The target is a diphosphomevalonate/mevalonate 3,5-bisphosphate decarboxylase family protein from Actinomycetes.

Target sequence: LSRLARRGSGSATRSVFGGLVLWNAGHDDASSYAEPVACEMDLAMVVVVLSQRYKPISSTRAMRATMSSSPLFPAWVEASWRDLQVALEAVRAGDLARLGEIVEGNALGMHATMIAARPGIVYWLPQTVAALHAIHAMRDEGLPVWATIDAGPNVKVLTEGARAEEIAAALRDRLPGTTVSVRYPGGGVRIEEDS

Starting nanobody sequence: QVQLVESGGGVVQPGRSLRLSCAASGSLSNIVRIGWYRQAPGKQRELVASINILLGTTNYADSVKGRFTISRDNSKNTMYLQMNSLKPEDTAVYYCYAVKLISTGDHPFVRAEYWGQGTQVTVSS

All structures and binding effects here are computed predictions, not experimental measurements.

Problem: With the starting nanobody as the reference, what does V32T+R33S+F109Y+V110L do?

Solution: Predicted affinity decreases sharply, and no reliable pose emerges. R33S removes a salt bridge to target E78, while F109Y adds a hydroxyl to a ring surrounded by target M63, T66, F73, W76, M110 and M114. Either lost charge pairing or a polar group in this oily pocket could contribute.

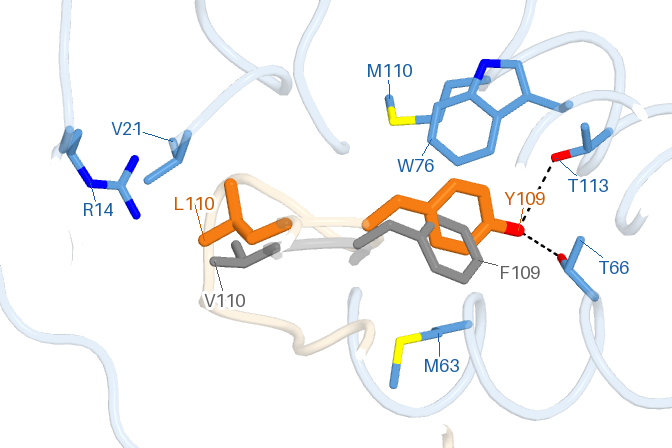
F109Y+V110L near target V21, M63, W76 and M110, with old side chains gray, new ones orange and target residues blue. The close-ups each come from a single predicted structure, whose polar contacts are dashed; some don't hold up in repeat predictions, and the text doesn't count them.

Problem: How does the mutant N30R+N52R+E113R+Y114F fare?

Solution: It is predicted to be very damaging, leaving its placement uncertain. In the reference, N30 touches target M67 and N52 hydrogen-bonds to target E78. Long arginines may not fit where these compact residues sit.

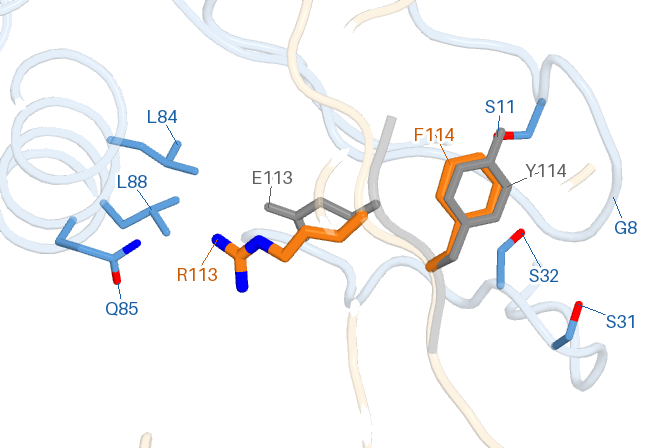
E113R+Y114F, laid onto the reference pose, near target S32 and L84.

Problem: What follows from L101V+S103L+G105Y+R111F, all in the binder's CDR3 loop?

Solution: The combination is predicted to weaken binding. F111 trades hydrogen bonds to target S80 for packing against S80 and W81. The pose shifts, the shorter V101 loses target F73, and hydrogen bonds to target K55, T60 and A151 disappear. These losses may outweigh the new packing.

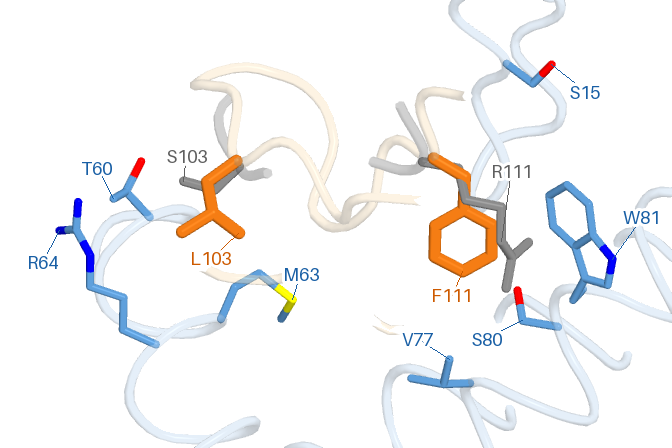
R111F+S103L with target T60, M63, S80 and W81.

Problem: Does T104G+P108M+V110D+R111T change the binder's prospects?

Solution: Predicted affinity decreases. M108 keeps proline's partners and adds target A62 and A151, and D106 gains a salt bridge to target K55. However, the binder moves, G104 loses a backbone hydrogen bond to target S59, and T111 lets go of target S80, possibly loosening the loop.

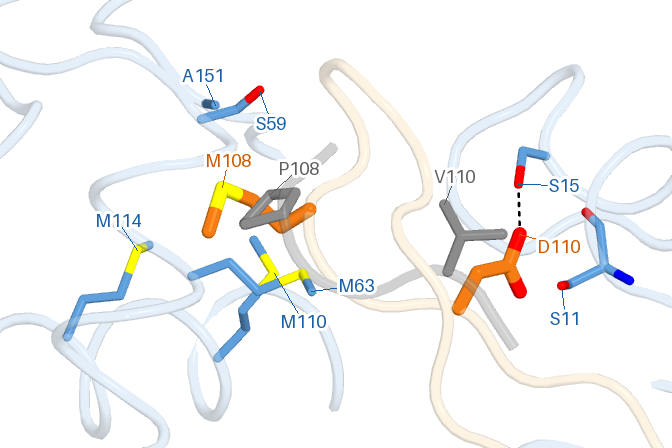
P108M+V110D with target S11, M63, M110 and A151.

Problem: What happens to the binder with T57Q+L101H+G105A+D106T?

Solution: The mutations are predicted to be very harmful. L101H puts a more polar group beside target F73, and positions 105 and 106 normally make backbone hydrogen bonds to target K55, S59 and A151. Either region could be disturbed, but there is no dependable pose to check.

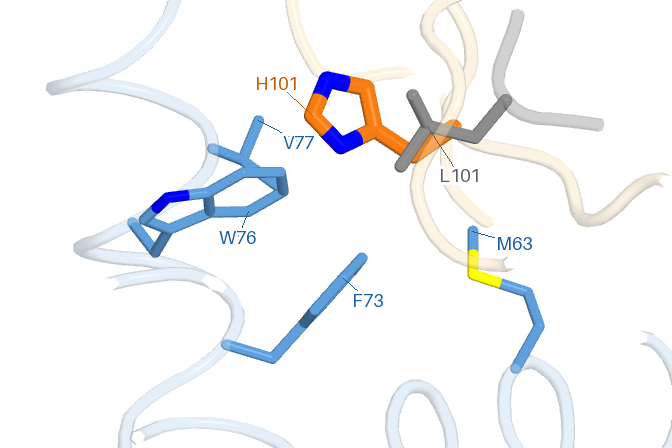
L101H with target M63, F73, W76 and V77.

Problem: How does I102R+G105A+F109L+R111Y compare with the reference?

Solution: It is predicted to weaken binding. R102 reaches target W23, and Y111 forms a backbone hydrogen bond with that residue. But L109 loses phenylalanine's contacts with target T66, F73 and M114, suggesting that an underfilled pocket offsets the gains.

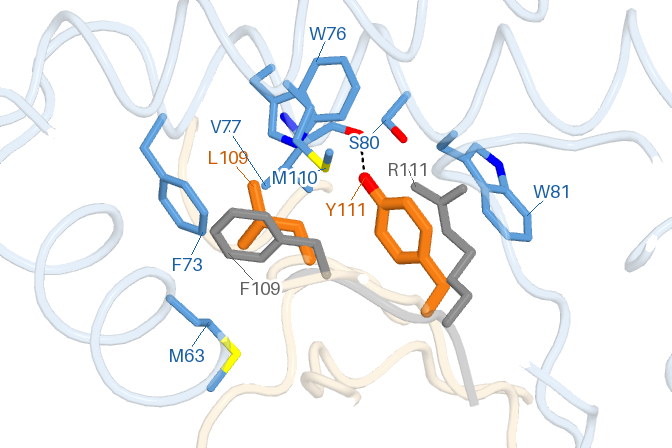
R111Y+F109L with target M63, F73, W76 and S80.

Problem: What does R111F+E113I do in CDR3?

Solution: Predicted affinity increases, and this mutant becomes the reference. F111 gives up hydrogen bonds to target S80 and lies against V77, S80 and W81. Where E113 only grazed target L84, I113 meets target L22, N24 and W81. In the shifted pose, both new residues make backbone hydrogen bonds to target W23, and I113 also to target A25. Nonpolar side chains seem to suit this patch, helping the loop pair with the target's strand.

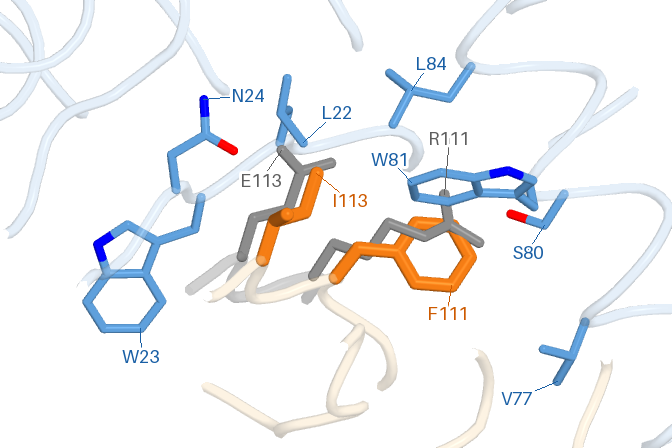
R111F+E113I with target L22, W23, V77 and W81.

Problem: What comes of adding N52S+S103A+G105D+H107N to this reference?

Solution: The set is predicted to be advantageous and is carried into the reference. In CDR2, S52 keeps the hydrogen bond to target E78 and also rests against it. A103 touches target S59 and T60 as well as M63, while D105 preserves glycine's backbone bonds. N107 gives up histidine's contacts with target R14 and D150. Smaller residues may settle more closely, but no single mutation can take the credit.

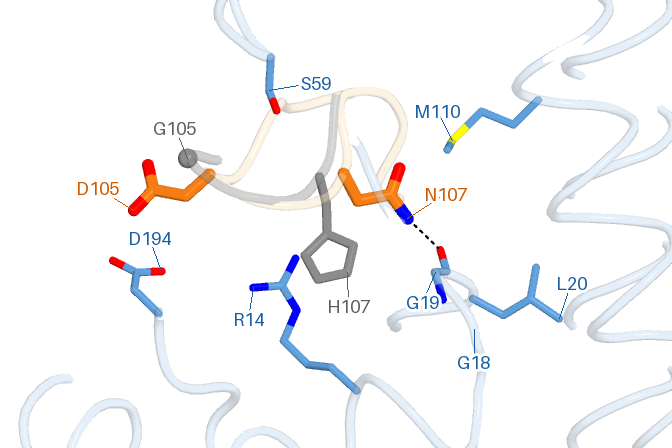
H107N+G105D with target R14, G19, S59 and M110.

Problem: Where does A103S+D105E+N107H+F111R take the binder?

Solution: Predicted affinity decreases. R111 retains the backbone bond to target W23 and hydrogen-bonds to target V77 and S80, yet both it and L101 stop packing against V77. Polar bonds may be a poor substitute for nonpolar cover here, though the other mutations could matter too.

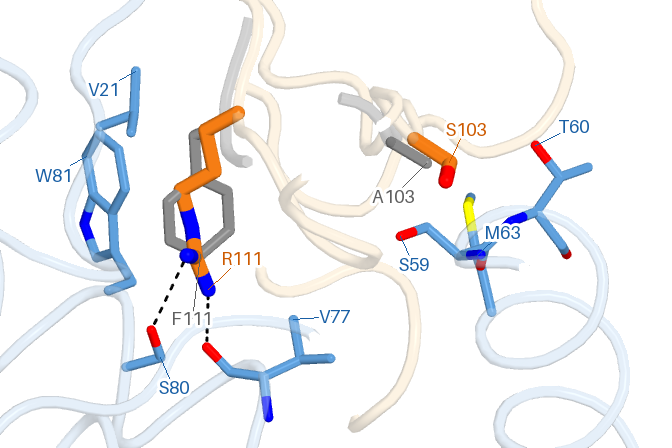
F111R+A103S with target T60, V77, S80 and W81.

Problem: What is the effect of A103M+A112D in CDR3?

Solution: The pair is predicted to be harmful. M103 keeps target M63 but loses S59 and T60, and D112 finds no lasting partner. The pose shifts, taking binder I102 and T104 off target W23. Extra bulk or an unpaired charge may be responsible.

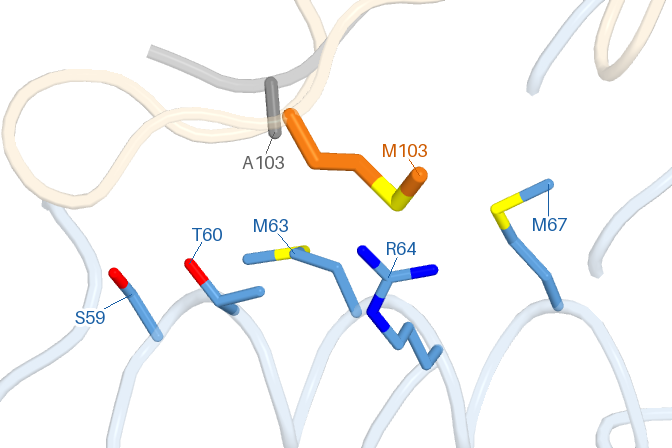
A103M with target S59, T60 and M63.

Problem: How does the binder respond to I102V+I113L?

Solution: These mutations are predicted to be tolerated, with affinity about the same, so the reference stays. V102 still touches target W23. L113 loses target W81 but keeps L22 and the backbone bonds to W23 and A25, suggesting that similar aliphatic residues can support the strand pairing.

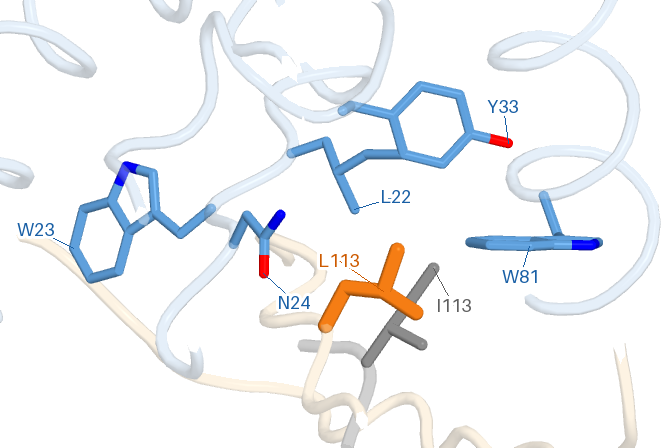
I113L with target L22, W23 and W81.

Problem: What about the mutant F111R+I113E?

Solution: Restoring these starting residues is predicted to be damaging. Their backbone bonds to target W23 and A25 vanish, along with packing against target L22, V77 and W81. This reversal supports the idea that the patch prefers a nonpolar pair to a charged one.

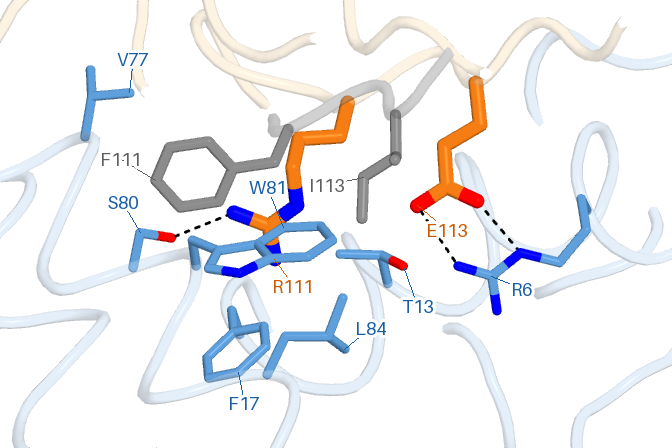
F111R+I113E with target R6, V77, S80 and W81.

Problem: How does L55Y+D105F, spanning CDR2 and CDR3, turn out?

Solution: It is predicted to weaken binding. F105 abandons the backbone bonds to target K55 and S59 and enters the pocket that binder F109 fills in the reference. The binder shifts, Y55 loses target P74, and R33 loses its salt bridge to target E78. A second ring may be competing for the same pocket.

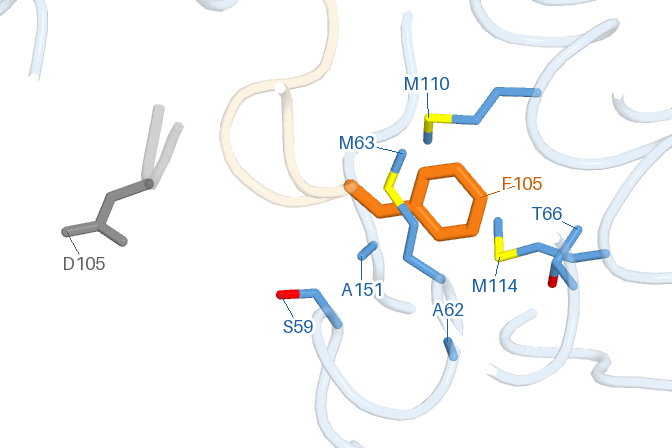
D105F, with the old binder laid onto the new pose, near target M63, T66, M110 and M114.

Problem: What does V99L+D106P do to the reference?

Solution: Predicted affinity decreases. L99 still touches target W81. P106 keeps the backbone bond to target A151 and removes a negative charge near target D150, but sacrifices the salt bridge to target R14. That loss, or proline's rigidity, may outweigh a new bridge between binder D105 and target K55.

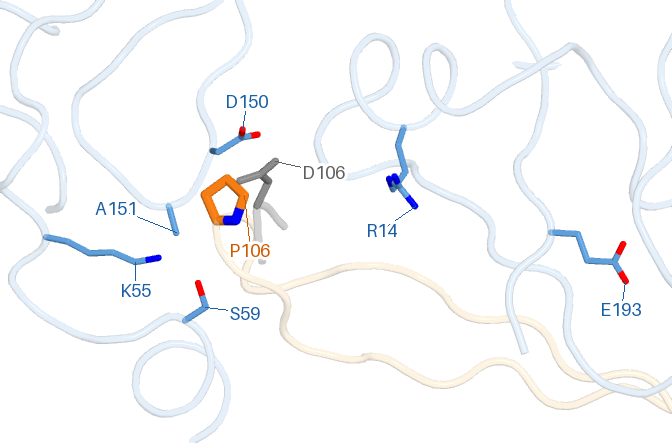
D106P with target R14, K55, D150 and A151.

Problem: How does the mutant D106Y+N107W+P108Q+F111V perform?

Solution: Predicted affinity decreases steeply, with no trustworthy pose. The mutations remove the charge that pairs with target R14, add bulky rings, replace a proline nestled against target methionines, and shrink the side chain covering target W81. Any of these could contribute.

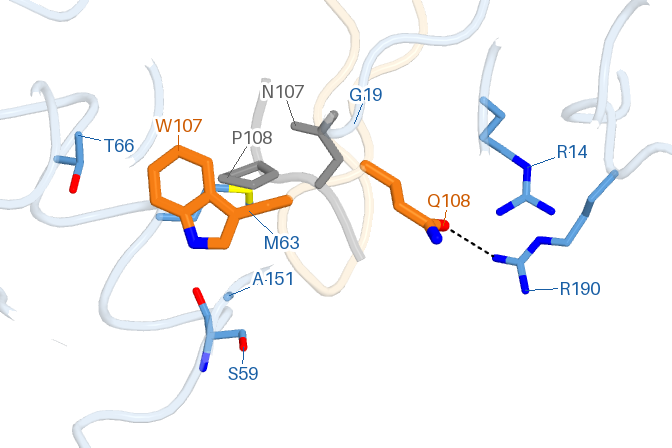
N107W+P108Q with target R14, S59, M63 and A151.

The best design overall carries N52S+S103A+G105D+H107N+R111F+E113I. It is predicted to bind far better than the starting nanobody, through a confidently modelled interface.

Final sequence: QVQLVESGGGVVQPGRSLRLSCAASGSLSNIVRIGWYRQAPGKQRELVASISILLGTTNYADSVKGRFTISRDNSKNTMYLQMNSLKPEDTAVYYCYAVKLIATDDNPFVFAIYWGQGTQVTVSS

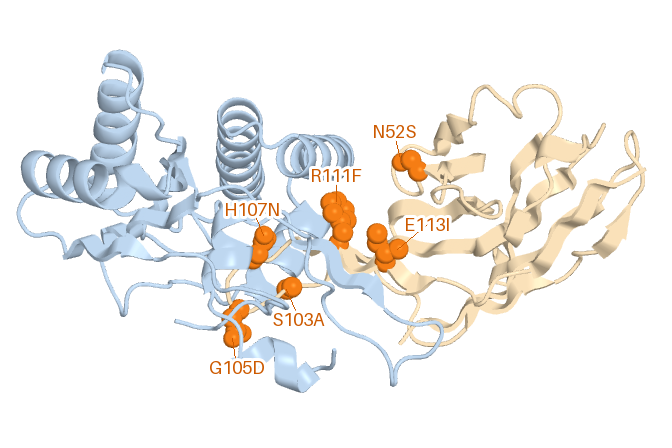
The final complex, with the target pale blue, the binder pale orange and side chains that differ from the start as orange spheres.

The predictions favor a binder whose CDR3 combines nonpolar packing with backbone hydrogen bonds. The clearest evidence is for phenylalanine at 111 together with isoleucine or leucine at 113, covering the patch around target L22, V77 and W81 while the backbone pairs with W23 and A25. Binder P108 and F109 fill the pocket around target M63, M110 and M114, and every mutant altering either fares worse, though always with other mutations present.

Elsewhere, the favored binder has compact residues at 52 and 103, backbone bonds from 105 to target K55 and S59, and leucines at 54, 55 and 101 along the target helix bearing F73, P74 and V77. It keeps salt bridges from R33 to target E78 and from D106 to target R14. The predictions argue against removing those bridges, crowding positions 103 and 105 with large hydrophobic side chains, or returning 111 and 113 to a charged pair.